# Side-chain replacements in a minibinder against a flavodoxin-like protein

The target is a flavodoxin-like domain-containing protein from an unclassified Pyramidobacter.

Target sequence: MSSVEKDGTGRALWKSLFPPPRRRNGPHDTIKTRPSRARVLRAKRPSAALRKFFAERMVFMAKLLIAYFSKSGTTRAKAEQIARVTGGDLFEIKTEKAYPQSYAGTVIVGKKEQLTGELPKLTGRVEDFAAYDRVALGFPVWWFTCPQAVVSFLSQYDFSGKTVWPFCTHGGSGPRGSAGKIRAHCAGDVKDCLDANKLTDEGVAEWLKTE

Starting binder: EEEEEKFEKMSAEELMEYFEEETEEFFKKLLEKYDDAESEEDLDEIYEEFKEFREKQKGKIKEVHENKIEDFKDKDEREELKSFERGLFYPPED

Backbone model:
């Protein structure tokens, strides 16, 4: 089992191109009142800043869904970090039946789900899931793999043609068999699972270039 | 004593398999009780049984470290065993 960054797409355009500054748009800044035609005519320069701008823009403009399961908020904090860096849309995977409040109860129910293969029923749906080309999929590692709530989420959508970037939090185990389990339940292109425990903002950008 | 001799001869992978199997067998029995629980008192007893099991496993792992640390001089092998132990005792993030 390898959470590898070597899978050959490490020729990530973003890193080798020095991502352009995000706020330095050429003639296509449409957020503010448009100064109409007078401003749009700035000639583009093929500079390092321009290349960096396009690389950063590709990261932040990608249709990225950030779907995550989190019981106590640790994984949620990482999902929110990813959203701040990328501009992706957050979706929390929630089970209809809450896990027990106690640690012991959570551990026991989690193991029961793993041993039985149960798919807990989820609440809520991602609006317009088909519009997302890329899915960051976050979870805590339970019993050496992803929780069954994540498997349930995978069963609810068509992942064909999409790229999935798993990320996990853990108490010290590392990602373990999480990516393998997700691949077994997902038609998309599932990347190695990121260990997000010490995730930095730079790490987010580097992670998502590993196509 | 007999466990000390058993562990002395195991590789790191064999130790991890031993603890995984011990855990799985424990939970298969525990979950029968869990499925039959009808009260909070039943659940409290199950939770205590789980906690006692964990303390027993921690004791065994302490013996492994005290008696076999020299066998795992490879830093990668020691880190793998430590990461496994943390996964065993902290399966849910919380």
């Amino acid at each position: 089992m390898s959470s590898v960054e070597k899978d050959g797409t490490g020729r990530a355009l973003w890193k080798s191109l020095f991502p352009p500054p995000r706020r330095r748009n050429g003639p296509h800044d449409t957020i503010k009142t448009r100064p109409s035609r007078a401003r749009v005519l700035r000639a583009k320069r093929p500079s390092a800043a321009l290349r960096k701008f396009f690389a950063e823009r590709m990261v932040f403009m990608a249709k990225l869904l950030i779907a995550y399961f989190s019981k106590s908020g640790t994984t949620r904090a990482k999902a929110e970090q990813i959203a701040r860096v990328t501009g992706g849309d957050l979706f929390e995977i929630k089970t209809e039946k809450a896990y027990p409040q106690s640690y012991a109860g959570t551990v026991i129910v989690g193991k029961k789900e793993q041993l039985t293969g149960e798919l807990p029923k989820l609440t809520g749906r991602v609006e317009d899931f088909a519009a997302y080309d890329r899915v960051a999929l976050g979870f805590p590692v339970w019993w050496f793999t992803c929780p069954q709530a994540v498997v349930s989420f995978l069963s609810q959508y068509d992942f064909s043609g999409k790229t999935v970037w798993p990320f996990c939090t853990h108490g010290g185990s590392g990602p373990r068999g999480s990516a393998g389990k997700i691949r077994a339940h997902c038609a998309g292109d599932v990347k190695d699972c990121l260990d997000a425990n010490k995730l930095t903002d730079e790490g987010v950008a580097e992670w998502l270039k590993t196509e | 004593e007999e466990e000390e001799e058993k562990f002395e001869k195991m590789s790191a992978e064999e130790l991890m398999e031993y603890f995984e199997e011990e855990t799985e067998e424990f939970f298969k029995k525990l979950l029968e009780k869990y499925d039959d629980a009808e009260s909070e008192e039943d659940l409290d007893e199950i939770y205590e049984e789980f906690k006692e099991f964990r303390e027993k496993q921690k004791g065994k792992i302490k013996e492994v470290h005290e008696n076999k640390i020299e066998d795992f001089k490879d830093k990668d092998e020691r880190e793998e065993l430590k990461s496994f132990e943390r996964g065993l005792f902290y399966p849910p993030e919380d």

All structures and binding changes described here are computational predictions, not laboratory measurements.

1. R54G/E93N is expected to be a weaker binder than the starting design, which remains the reference. In the binder's helix 3, Gly54 gives up arginine's marginal contact with target Tyr103. In the tail, Asn93 trades glancing contacts with target Ser72 and Thr74 for a hydrogen bond to the His170 backbone. Glycine's poor fit in a helix may outweigh that gain.

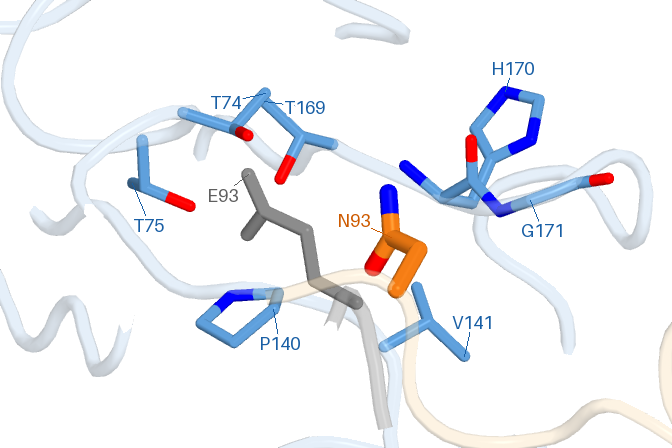
E93N, with the old side chain gray, the new one orange and target residues, including Thr74, His170 and Gly171, blue. In every panel, a dashed line is a polar contact in that particular model; the text follows the consensus of the predictions, so the two can differ.

2. L31A/F89Y is predicted to be deleterious. Binder residue 31, in helix 2, still meets target Lys112, and tail residue 89 keeps its backbone hydrogen bond to target Tyr103. The unchanged contacts leave the decline unexplained.

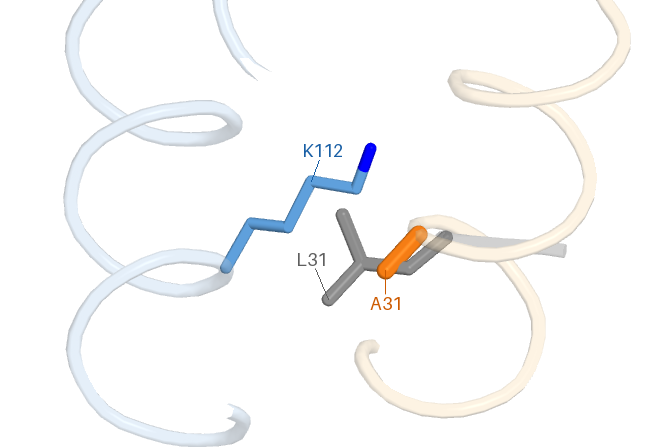
L31A beside target Lys112, with the old binder superimposed on the new pose.

3. T23A/P92K is predicted to be severely damaging. Shortening Thr23 in helix 2 removes its contact with target Trp143. In the tail, Lys92 replaces proline's packing against target Trp142 with a backbone hydrogen bond and reaches His170 and Gly171. These gains may be poor compensation for uncovering the tryptophans.

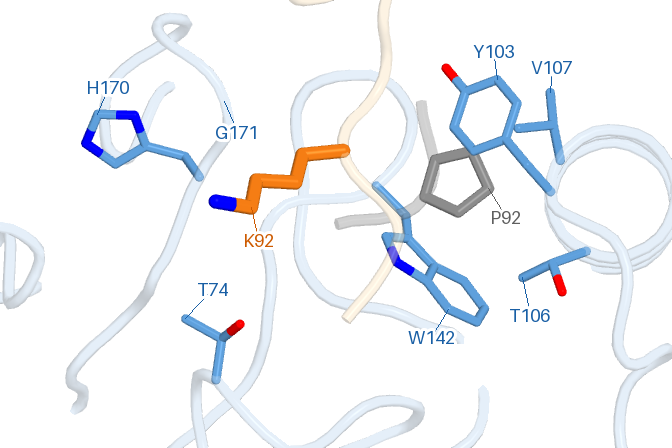
P92K near target Trp142, His170 and Gly171.

4. L31I/P92G is expected to be a stronger binder, and it becomes the reference. Ile31 touches target Lys111 as well as Lys112, while Gly92 only grazes Trp142. The binder resettles, bringing its Phe27, Phe50 and Phe89 against target Val107, Tyr103 and Trp143, respectively. The branched isoleucine or a more flexible tail could permit this fuller aromatic packing.

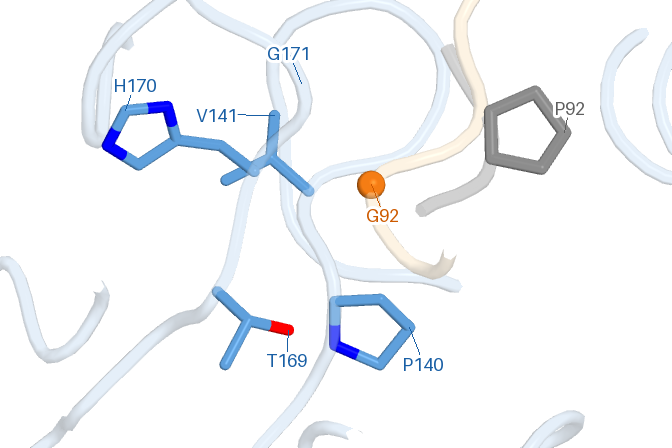
P92G near target Pro140, His170 and Gly171, with the old binder overlaid on the new pose.

5. E24D/D94E is predicted to be neutral and is not retained. In helix 2, Asp24 exchanges contact with target Leu115 for a salt bridge to Lys111. The terminal Glu94 reaches beyond aspartate's slight contacts to hydrogen-bond with target Ser70, Ser72 and Thr75. However, the binder moves and its Phe50, Arg54 and Phe89 lose interactions with target Tyr103, plausibly cancelling the gains.

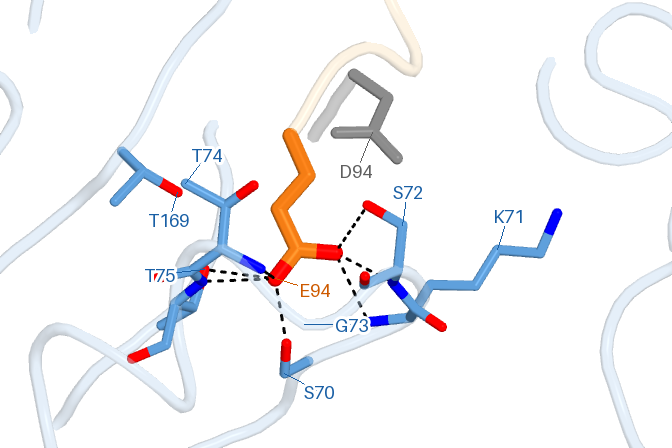
D94E beside the target segment from Ser70 to Thr75, with the old binder overlaid on the new pose.

6. I31L/L88K is expected to be a much weaker binder. Leu31 keeps target Lys112 but loses Lys111. In the tail, Lys88 lies against target Gly172, whereas leucine covered Phe144, and the binder shifts. Since leucine already occupied position 31 in the starting design, exchanging a hydrophobic contact for a charge at 88 is the more suspect change.

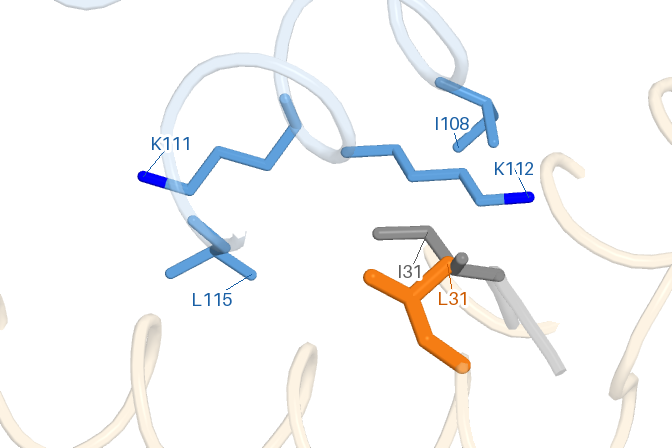
I31L among target Ile108, Lys111, Lys112 and Leu115.

7. F84E/E93T is predicted to be damaging. In helix 4, Glu84 scarcely reaches target Phe144, against which phenylalanine rested. Tail residue Glu93 had hydrogen-bonded to target Ser70, Ser72 and Thr75, but Thr93 keeps only a backbone bond to Ser72 in the altered pose. Both lost aromatic packing and a lost carboxylate anchor could contribute.

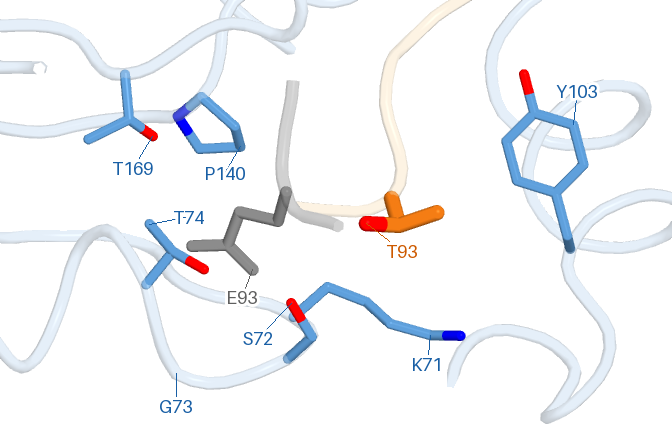
E93T near target Lys71, Ser72 and Thr74.

8. F27Q/F50V is expected to bind more weakly. In helix 2, Gln27 retains target Lys111 and Trp143 but releases Val107 and Ile108. In helix 3, Val50 loses phenylalanine's contacts with target Tyr103, Ala104 and Val107, and the binder repositions. A polar amide and a short branched chain probably cannot cover this hydrophobic helix face as the two rings did.

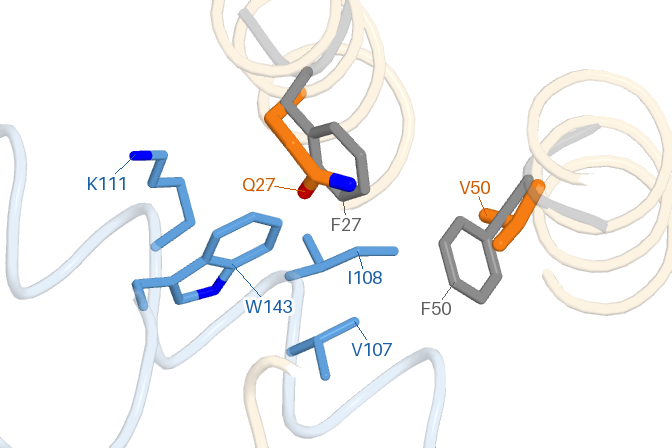
F27Q/F50V with target Val107, Ile108, Lys111 and Trp143, the old binder superimposed on the new pose.

9. For L30A/Y90I, the predicted effect is deleterious. Ala30 in helix 2 still touches target Ile108, and Ile90 in the tail still touches target Gly171. The binder nevertheless shifts, and its Phe89 leaves target Trp143. The smaller side chains may support the interface less well, although their own contacts do not show this.

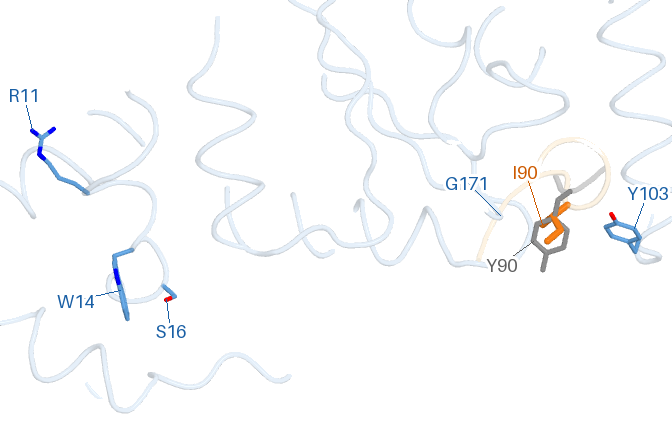
Y90I with target residues including Tyr103 and Gly171.

10. R86A/G92K is expected to be a weaker binder. Ala86 in helix 4 preserves arginine's contact with target Gly172. Lys92 brushes more of the target around Trp142 and His170 than glycine did, but makes no firm contact. Binder Arg54 loses its hydrogen bond to target Tyr103, and Phe89 parts from target Trp143, perhaps because the tail must accommodate lysine.

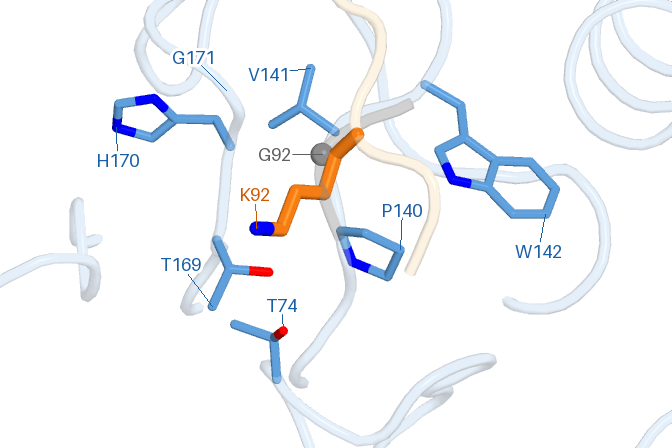
G92K near target Pro140, Trp142, His170 and Gly171.

11. E80Q/P91T is predicted to be advantageous and is adopted as the reference. In helix 4, Gln80 loses a backbone hydrogen bond to target Arg176. Thr91 preserves proline's contacts with target Tyr103, Thr106 and Val107 and its backbone bond to Trp142, and now also nestles against that tryptophan. Binder Gly92 gains a backbone bond to target Ser72, and Glu93 pairs with target Lys71 while leaving Ser70. Removing the proline ring may let the tail fit more closely.

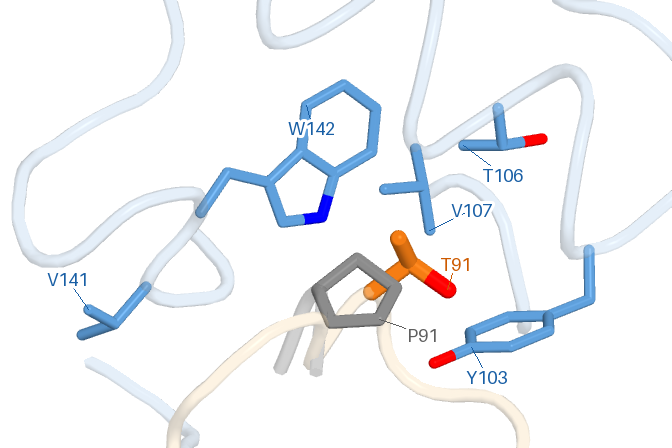
P91T among target Tyr103, Thr106, Val107 and Trp142.

12. Y47R/Y90L is predicted to be strongly deleterious. In helix 3, Tyr47 hydrogen-bonded to target Ser102 and covered Ala104, Gly105 and Ile108, whereas arginine retains only Ala104. Leu90 keeps target Gly171 but trades Thr169 and His170 for Tyr103 as the binder shifts. A flexible, charged chain at 47 seems a poor substitute for a flat ring over small residues.

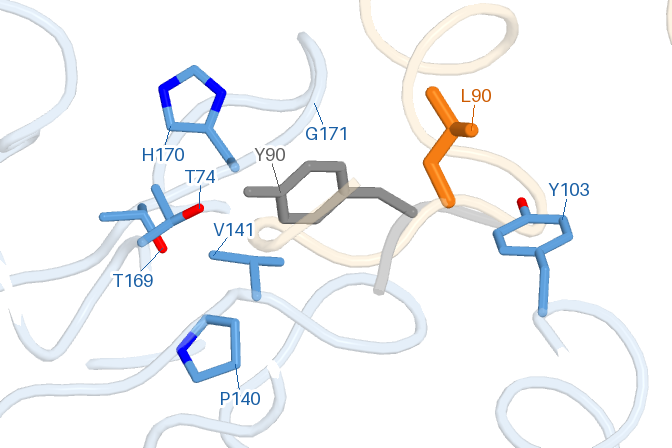
Y90L near target Tyr103, Thr169, His170 and Gly171.

13. A much weaker binder is expected from E24I/I31Y. Ile24 still touches target Leu115 but cannot form the salt bridge that glutamate now makes with Lys111. Tyr31 keeps target Lys112 and exchanges Lys111 for Leu115. Both replacements thus abandon Lys111, which may need an acid for its charge and an aliphatic partner for its hydrocarbon stem.

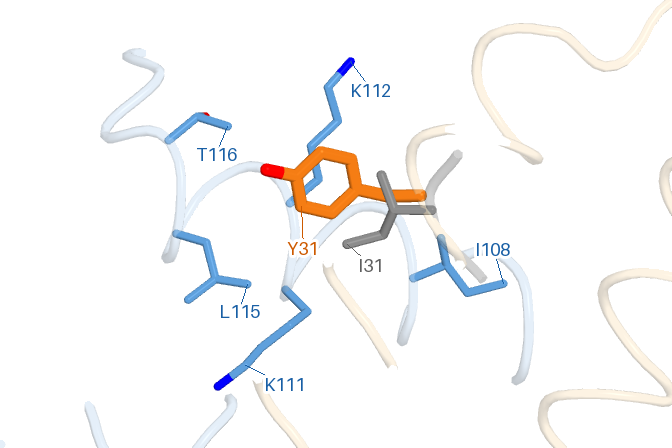
I31Y near target Lys111, Lys112 and Leu115.

14. M16E/F84R is predicted to be highly damaging. Met16 in helix 2 only skimmed target Arg176, and glutamate makes no lasting contact. Arg84 loses phenylalanine's contact with target Phe144, and the binder moves. As with glutamate earlier, a charge at 84 appears unsuited to this aromatic partner, though Glu16 may also disturb the binder's fold.

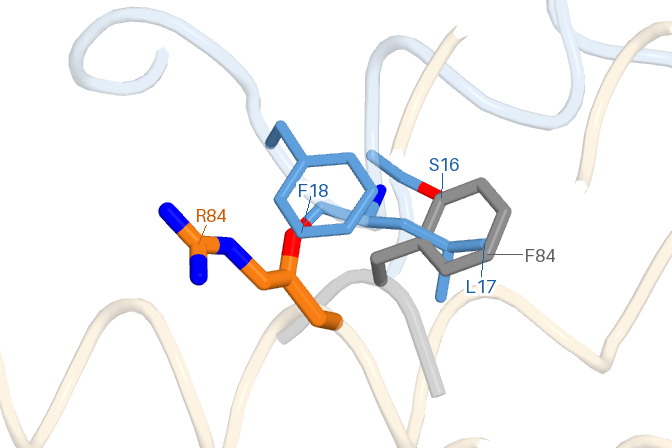
F84R with target Ser16, Leu17 and Phe18, the old binder overlaid on the new pose.

15. F27K/Y34H is expected to bind far more weakly. No reliable complex is predicted, so the new contacts are unknown. In helix 2, Phe27 had spanned target Val107, Ile108, Lys111 and Trp143, while Tyr34 covered Ile108 and Val109. Lysine and histidine probably make this face too polar, and Lys27 could also repel target Lys111.

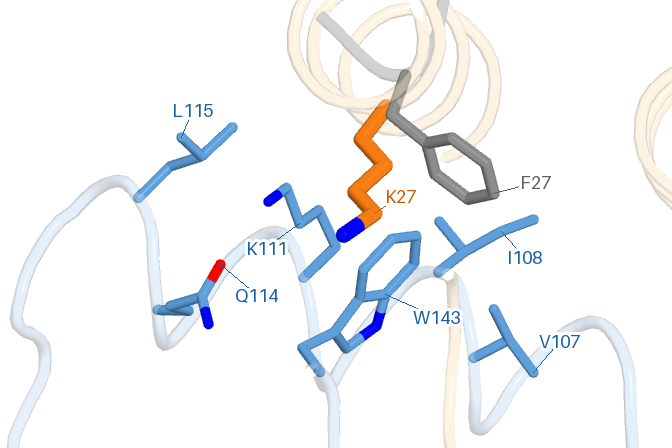
F27K placed on the earlier design's pose, near target Val107, Ile108, Lys111 and Trp143.

16. Q80D/F89Y is predicted to be deleterious. Asp80, like glutamine, makes only marginal contact with target Arg176. Tyr89 keeps target Trp143 and the backbone bond to Tyr103 but loses Val107, while binder Arg54 loses its bond to Tyr103. Both variants carrying Tyr89 decline, suggesting that the hydroxyl is unwelcome, although neither tests it alone.

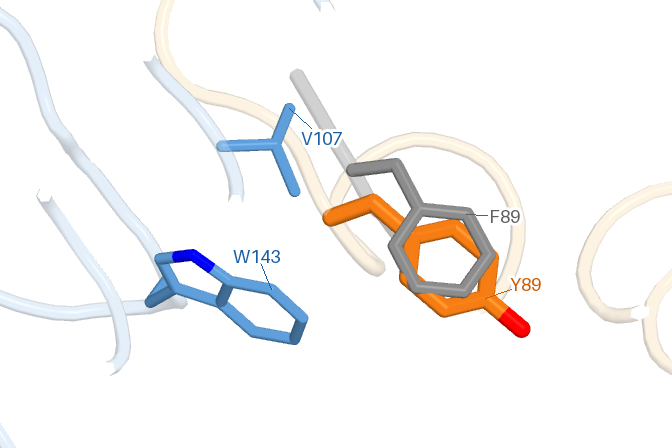
F89Y beside target Val107 and Trp143, with the old binder superimposed on the new pose.

17. S83N/R86N is expected to be a weaker binder. In helix 4, Asn83 firms up serine's light contact with target Ser173, and Asn86 retains target Gly172. Farther away, binder Tyr47, Arg54 and Phe89 lose interactions with target Ser102, Tyr103 and Val107, respectively. The local contacts offer no explanation, but asparagine's low helix propensity might matter.

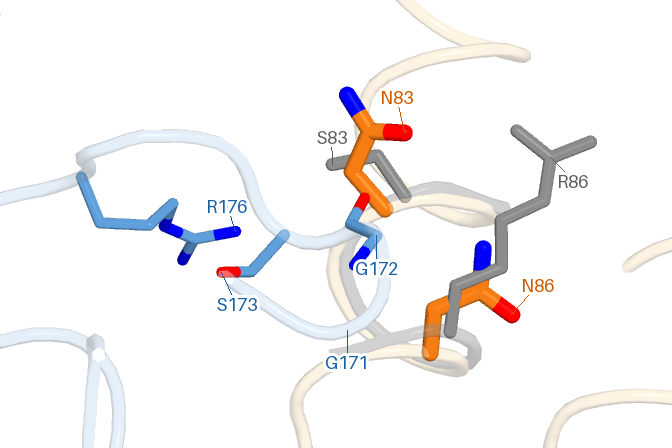
S83N/R86N near target Gly171, Gly172, Ser173 and Arg176.

The best design is variant 11, which carries L31I/E80Q/P91T/G92 in place of the starting residues, the glycine coming from P92G. It is expected to be a much stronger binder than the starting design, and its interface is predicted with confidence.

Final binder: EEEEEKFEKMSAEELMEYFEEETEEFFKKLIEKYDDAESEEDLDEIYEEFKEFREKQKGKIKEVHENKIEDFKDKDEREQLKSFERGLFYTGED

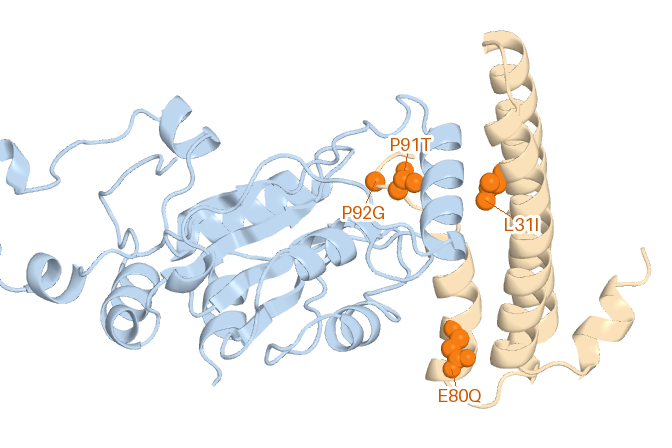
The final complex, with the target pale blue, the binder pale orange and side chains that differ from the start shown as orange spheres.

The predictions favor a broad hydrophobic face against the target helix running from Tyr103 to Leu115, although paired replacements leave each residue's share uncertain. Binder Phe27, Tyr34, Tyr47 and Phe50 supply the rings, supported by Leu30 and the branched Ile31. Polar partners line the edges: Glu24 and Asp35 pair with target Lys111 and Lys112, while Tyr47 and Arg54 hydrogen-bond to target Ser102 and Tyr103.

The target's Trp142, Trp143 and Phe144 form a second patch, served by binder Thr23, Phe84, Leu88, Phe89 and Thr91. Here the predictions favor a tail with Tyr90 against target His170, threonine and glycine in place of the prolines at 91 and 92, and an acid at 93 near target Lys71. They disfavor charges at 27, 47, 84 and 88, lysine at 92, tyrosine at 31 or 89, and smaller side chains in the hydrophobic face. Extra hydrogen bonds from the tail appear to offer little when they come at the cost of contacts around target Tyr103.